The starting design was an 82-residue minibinder that lay against a bacterial HxlR family transcriptional regulator, using its second and third helices and the loop between them. All structures and binding outcomes described here were computed, and none was measured.

Target sequence: MKRMPTSCPAEITLHVIGERWKVVIPWFLLQKTMRFSDLLHSMNGITQKMLTQQLKELERDRIVHRTVYPQVPPKVEYSLTPLGRSLEPIVEAMHRWGD

Starting binder: SDEVEALLAPFEGTEPYKIFKILVKALREFNSKRKENGEPILSLRYMRAFARHLERMLKKKLPELPVEGITERLFEIVEKEQ

The two are predicted to dock like this:
């Protein structure tokens, strides 16, 4: 049987914070398409490492789409997929209540 | 059908009750239709994370309510229906 991914206070805290970002990131992307730096600047308290991991997981779950424009340097933007956009009612309601 | 209502009854009249109802509706209706059409569905992994965050907000703001474990029980009910 696979062990729980969270076994110490620090790992539990990171898992909990990650679940918050799963709501917050889609909320920002409902407003507009954003670059990594736009998201990082908009979200107080998130680290670059955490944002990278969260976007990877959101992309895996098909909530977020990552677009790479082939230029020098490459331009990378994040947007909601149609599936991610379908969460608008829930995300908006949680934003209103939570913050 | 009434299992979700029984689980959520202690929260009736609160904003989290409304949010959980929207979440359950989304899981029941949206995923069923999209699955039939061969379209991407909401992953239970993602939606559990979403609901766990809501559960933690509940514990913080309304600690007198029987919040502990609500996410897992909710998803057990919904998964059984699928």

The binder's helices covered a largely nonpolar stretch of the target that included Ile90, Met94 and Trp97. Its loop ran past the target's Asp61, Arg62 and Leu83, and its third helix also reached the target's Glu19 and Lys22. Each variant was compared with its parent, the best design up to that point.

## Variant 1: position 23

The first change put methionine in place of Leu23, a second-helix residue that only grazed the target's Ile90. The variant ranked better and became the parent.

Met23 made equally little contact with Ile90. Elsewhere, binder Met57 gained contact with target Met94, while binder Ile19 lost target Trp97. These small shifts do not clearly explain the gain.

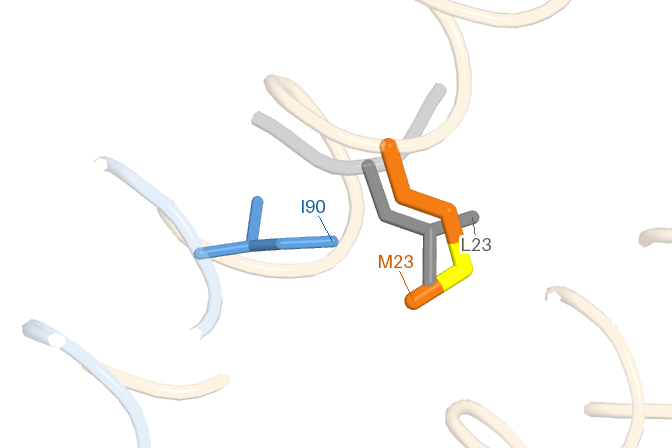
Methionine in place of Leu23 near target Ile90, with the old side chain gray, the new one orange and the target residue blue. These views use one predicted model apiece and draw its polar contacts as dashes; the text counts only contacts that most of the models share.

## Variant 2: position 54

Next came valine in place of Leu54, which rested against the target's Met94 and Trp97 from the third helix. This came out behind in the prediction, so the parent stayed.

Val54 touched Met94 but no longer reached Trp97. Valine is shorter than leucine and less suited to a helix, so with the parent's other side chains around it, it probably filled this space less well.

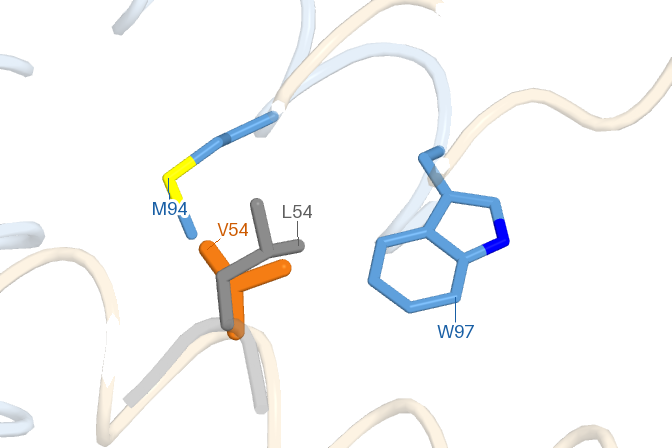
Valine in place of Leu54, beside target Met94 and Trp97.

## Variant 3: positions 41 and 45

This variant had glutamine in place of Ile41 and aspartate in place of Arg45. Ile41, in the loop, had brushed the target's Leu83. Arg45, on the third helix, had formed a salt bridge with target Asp61 while lying against the like-charged Arg60. The predicted effect was negative, and neither change was kept.

Asp45 paired with Arg60 but now faced the negative charge of Asp61, and Gln41 found no lasting partner. Repulsion from Asp61 or the loss of a nonpolar loop residue could have been responsible.

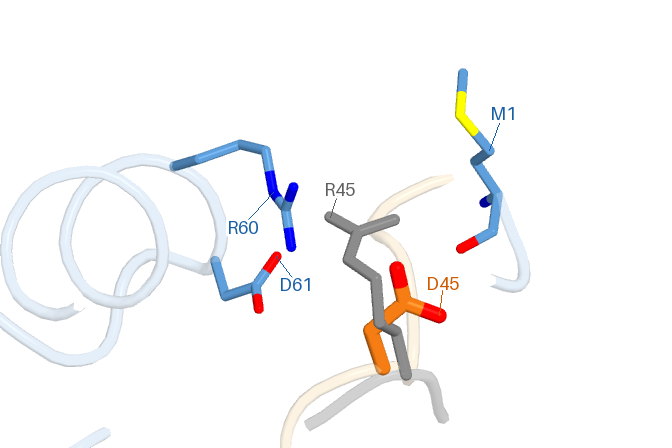
Aspartate in place of Arg45, near target Arg60 and Asp61.

## Variant 4: positions 22 and 30

The second helix received leucine in place of Ile22, which touched the target's Ile90, and asparagine in place of Phe30, which lay against the target's Leu83 and Ser86. The pair was superior by the score and was carried forward.

Leu22 reached target Pro89 as well as Ile90, and binder Met23 settled against Ile90 too. Asn30 had no regular contact with the target. A closer fit around Ile90 may have outweighed the lost phenylalanine contacts, though neither change was tested alone.

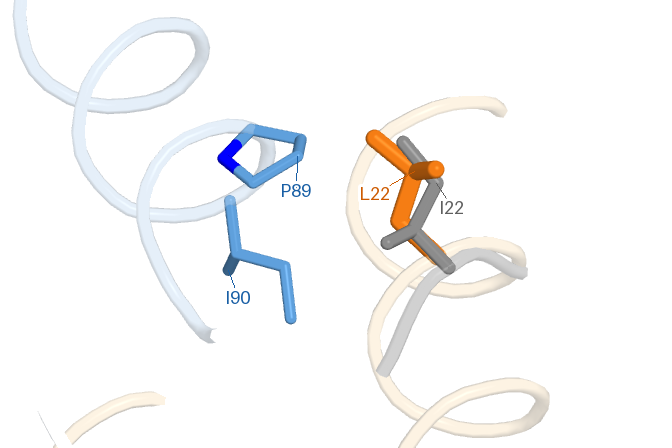
Leucine in place of Ile22, beside target Pro89 and Ile90.

## Variant 5: positions 43 and 52

Here tyrosine stood in place of Ser43, a loop residue hydrogen-bonded to target Asp61, and lysine in place of Arg52, a third-helix residue salt-bridged to target Glu19. The variant ranked worse and was dropped.

Tyr43 lay against target Leu83 instead of Asp61, and Lys52 touched Glu19 without a salt bridge. The binder's Leu42 also lost contact with target Leu83 and Leu87. The bulky ring may have displaced its neighbor, although the lysine's share of the effect is unknown.

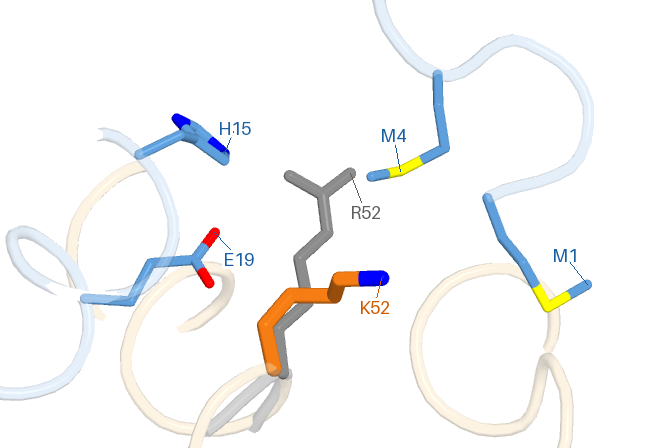
Lysine in place of Arg52, with target residues including His15 and Glu19.

## Variant 6: positions 42 and 56

The changes were asparagine in place of Leu42 and isoleucine in place of Arg56. Leu42 had nestled against the target's Leu83 and Leu87, while Arg56, on the third helix, had touched target Val16 and formed a salt bridge with Glu19. The result was inferior by the score, leaving the parent as it was.

Ile56 kept the Val16 contact but had no charge to offer Glu19. Asn42 came away from the target, and binder Ser43 lost its hydrogen bond to target Asp61. Losing the loop's nonpolar anchor, the salt bridge or both probably explains the decline.

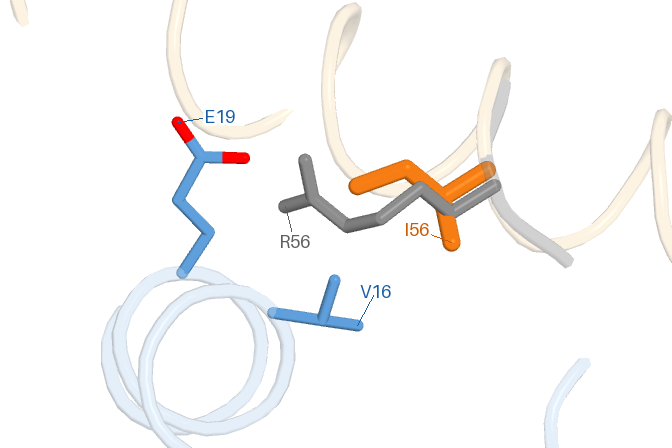
Isoleucine in place of Arg56, near target Val16 and Glu19.

## Variant 7: positions 45, 46 and 52

The third helix took valine in place of Arg45, phenylalanine in place of Tyr46 and lysine in place of Arg52. The arginines had paired with target Asp61 and Glu19, respectively. Tyr46 had sat among the target's Lys22, Leu58, Asp61, Ile63 and Leu87, hydrogen-bonding to the backbone of Lys22. The variant ranked about level with the parent, which was retained.

Phe46 kept the same neighbors without the hydrogen bond. Val45 made no consistent contact, and Lys52 touched Glu19 with no salt bridge. Those polar links appeared dispensable in this combination.

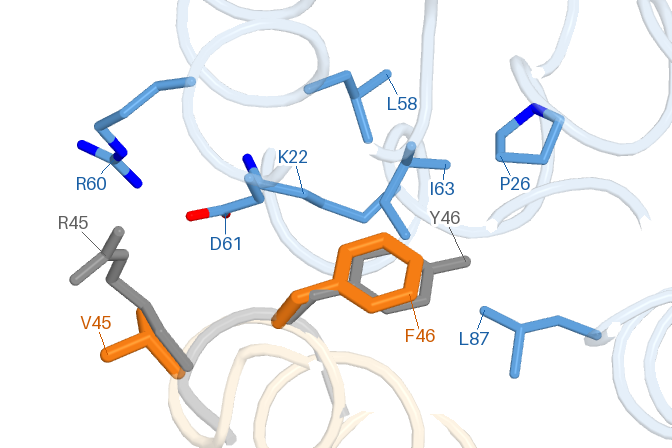
Phenylalanine in place of Tyr46 and valine in place of Arg45, with target residues including Lys22, Arg60, Asp61 and Ile63.

## Variant 8: position 45

The sole change was lysine in place of Arg45, the residue beside target Arg60 and Asp61. Its predicted effect was roughly neutral, and it was not adopted.

Lys45 stayed near the positive charge of Arg60 but formed no salt bridge with Asp61, which suggests that this bridge contributed little.

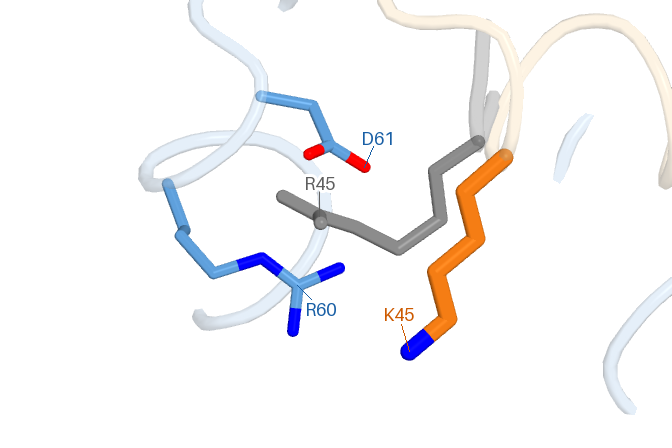
Lysine in place of Arg45, near target Arg60 and Asp61.

## Variant 9: positions 15, 46 and 52

This variant combined arginine in place of Glu15, leucine in place of Tyr46 and glycine in place of Arg52. Glu15 had leaned on target Trp97 from the second helix, Tyr46 had filled the pocket by target Lys22 and Ile63, and Arg52 had paired with target Glu19. The prediction put it about even with the parent, which stayed.

Arg15 still touched Trp97, Leu46 kept only Lys22 and Ile63, and Gly52 scarcely reached Glu19. Binder Ile19 regained Trp97, which may have offset some of the losses.

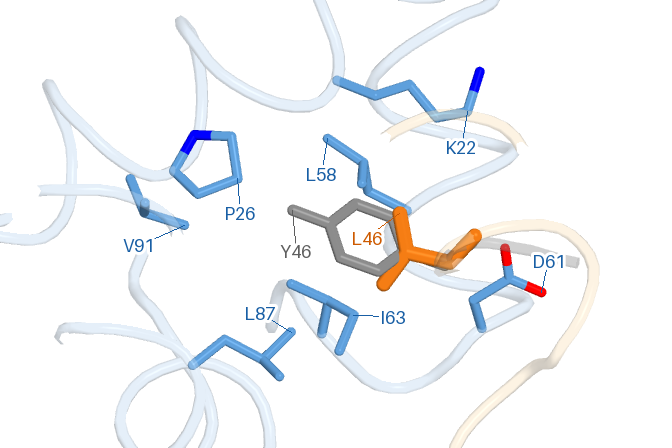
Leucine in place of Tyr46, among target residues including Lys22, Ile63 and Leu87.

## Variant 10: positions 35, 50 and 54

Aspartate went in place of Lys35, a loop residue with no settled target contact, along with leucine in place of Phe50 and valine in place of Leu54. From the third helix, Phe50 had touched the target's Val23, Ile90, Val91 and Met94, and Leu54 its Met94 and Trp97. The variant came out ahead in the prediction and became the parent.

Asp35 formed a salt bridge with target Arg62, Leu50 lay against target Lys22 and Met94, and Val54 touched Met94. Binder Ile19 and Met23 gained Trp97 and Met94, respectively. Since Val54 alone had ranked worse, the gain probably came from the new charge pair, from repacking around the smaller Leu50, or from both.

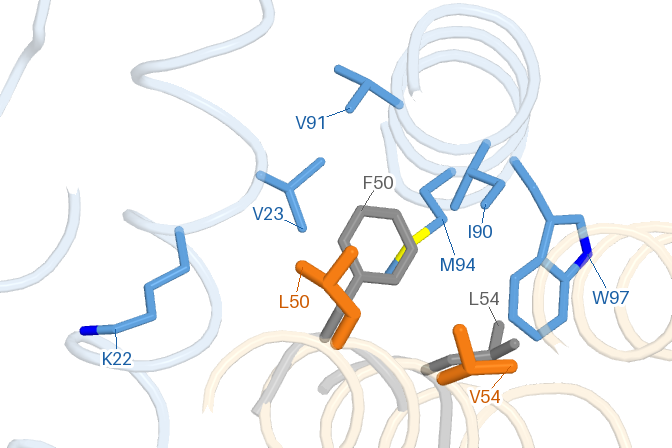
Leucine in place of Phe50 and valine in place of Leu54, with target residues including Lys22, Val23, Met94 and Trp97.

## Variant 11: positions 41 and 46

Valine in place of Ile41 came with phenylalanine in place of Tyr46. In this parent, Ile41 touched target Leu83 and its backbone hydrogen-bonded to target Arg62, while Tyr46 still bonded to the backbone of target Lys22. The ranking hardly moved, and neither change was kept.

Val41 only skimmed the target's Asp61, Arg62 and Leu83. Phe46 filled the same pocket as the tyrosine, again suggesting that the hydroxyl was optional.

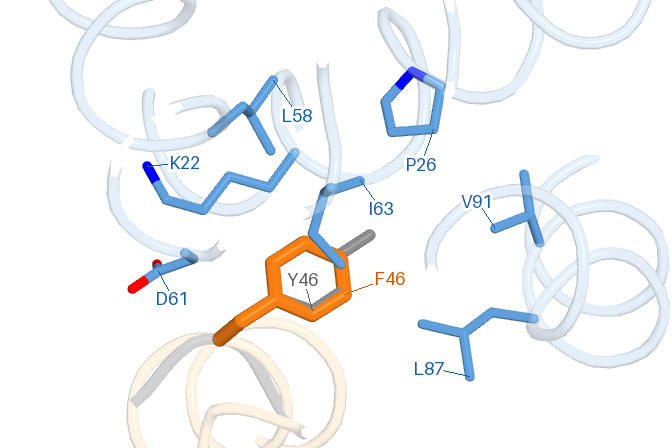
Phenylalanine in place of Tyr46, among target residues including Lys22, Asp61 and Ile63.

## Variant 12: positions 19, 46 and 58

The binder took lysine in place of Ile19, arginine in place of Tyr46 and glutamate in place of its own Leu58. Ile19 had touched the target's Ala93, Met94 and Trp97, Tyr46 had occupied the pocket by target Ile63 and Leu87, and Leu58 had rested on Trp97. This variant ranked far worse and was discarded.

The binder could not be placed reliably on the target, so its contacts are unknown. All three changes put charges into largely nonpolar surroundings, where shedding water is costly. That is the likely cause, but no single change can be blamed.

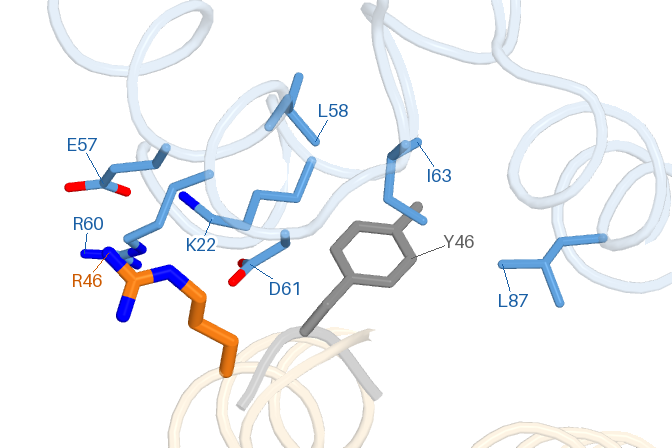
Arginine in place of Tyr46, with the variant overlaid on the parent's pose, near target residues including Lys22, Asp61, Ile63 and Leu87.

## Variant 13: position 43

Glutamine was tried in place of Ser43, which hydrogen-bonded to target Asp61. The two designs were comparable by the score, so the serine remained.

Gln43 touched Asp61 without that bond, and binder Leu42 lost target Leu87 but kept Leu83. A flexible polar side chain was apparently acceptable here.

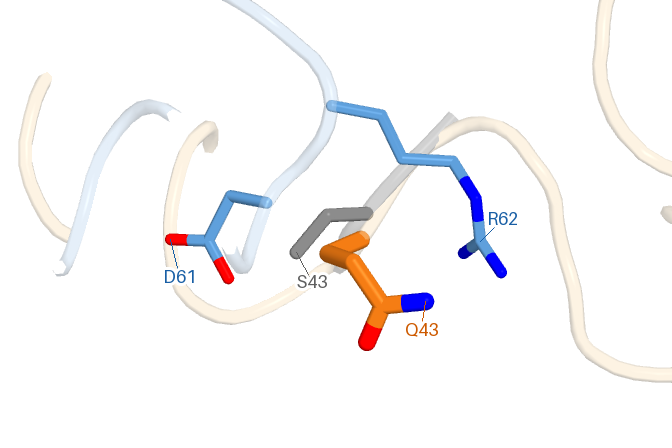
Glutamine in place of Ser43, near target Asp61 and Arg62.

## Variant 14: positions 47 and 61

On the third helix, valine stood in place of Met47 and methionine in place of Lys61. Met47 had lightly touched target Leu87 and Ile90, while Lys61 had lain along target Trp97 and hydrogen-bonded to its backbone. The prediction put this pair behind the parent, and it was dropped.

Met61 still touched Trp97 but lacked the amino group for that bond. Val47 had no persistent contact, and binder Ile41 lost its backbone bond to target Arg62. Either the missing bonds or a valine ill suited to the helix could account for the result.

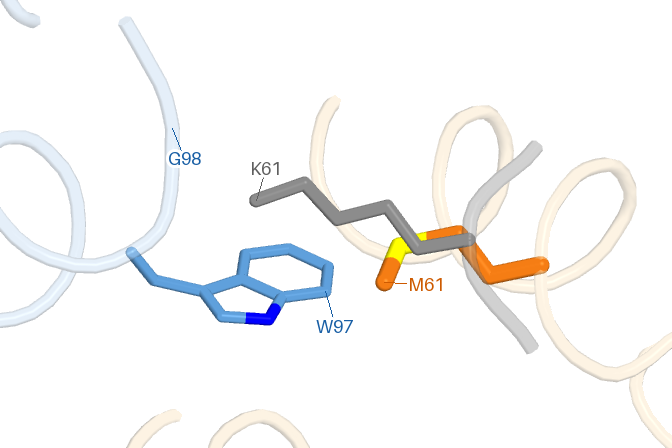
Methionine in place of Lys61, beside target Trp97 and Gly98.

## Variant 15: positions 42 and 46

This variant put methionine in place of Leu42, which touched target Leu83 and Leu87, and phenylalanine in place of Tyr46, in the pocket by target Lys22. There was little predicted effect, and the parent was kept.

Met42 held on to Leu83 alone, and Phe46 kept the ring's contacts, while binder Ile41 lost target Arg62 and Leu83. Methionine probably preserved enough nonpolar surface to stand in for leucine.

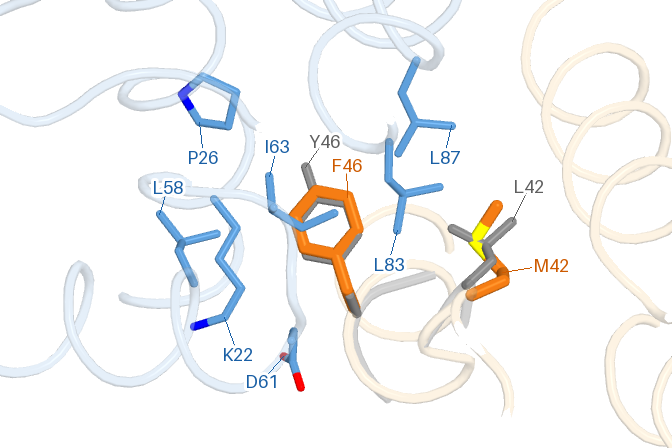
Phenylalanine in place of Tyr46 and methionine in place of Leu42, with target residues including Lys22, Leu83 and Leu87.

## Variant 16: position 45

Glutamine went in place of Arg45, which still lay against target Arg60 and paired with Asp61. The variant ranked about the same and was not carried forward.

Gln45 merely grazed Arg60. Removing the charge took away both an attraction and a repulsion, which may have roughly canceled.

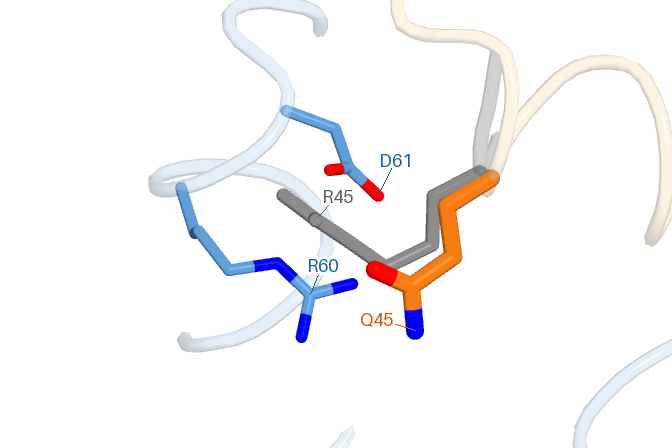
Glutamine in place of Arg45, near target Arg60 and Asp61.

## What this target wants

The best design was variant 10, which ranked far better than the start in the prediction. It carried Leu22, Met23, Asn30, Asp35, Leu50 and Val54.

Final binder: SDEVEALLAPFEGTEPYKIFKLMVKALRENNSKRDENGEPILSLRYMRALARHVERMLKKKLPELPVEGITERLFEIVEKEQ

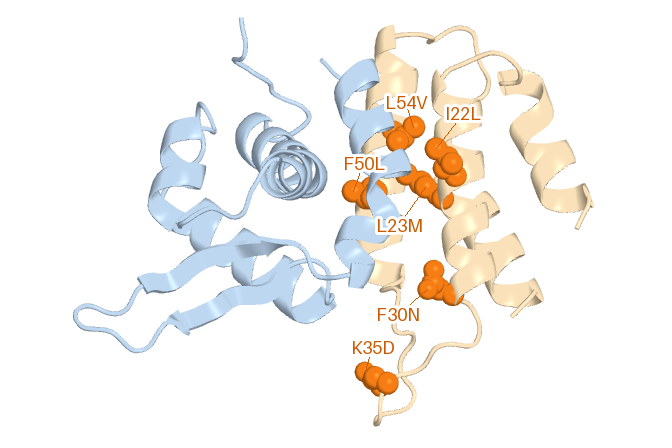
The whole final complex, with the target pale blue, the binder pale orange and the side chains that differ from the start as orange spheres.

The predictions favored a nonpolar face over the target's Ile90, Met94 and Trp97, supplied by binder positions 19, 22, 23, 50, 54, 57 and 58. Size depended on context, since valine at 54 ranked worse alone yet belonged to the best combination. Binder position 42 suited leucine or methionine against target Leu83, and position 46 accepted tyrosine, phenylalanine or leucine in the combinations tried.

Around that core, the favored design had Asp35 facing target Arg62, Arg56 facing target Glu19 and Lys61 reaching the backbone of target Trp97, though none of these was tested alone. The salt bridges from binder positions 45 and 52 seemed to matter little, and position 43 took serine or glutamine.

The predictions went against combinations with aspartate at binder position 45, tyrosine at 43 or asparagine at 42. They went most strongly against placing charges together at 19, 46 and 58, where the target offered mainly nonpolar surface.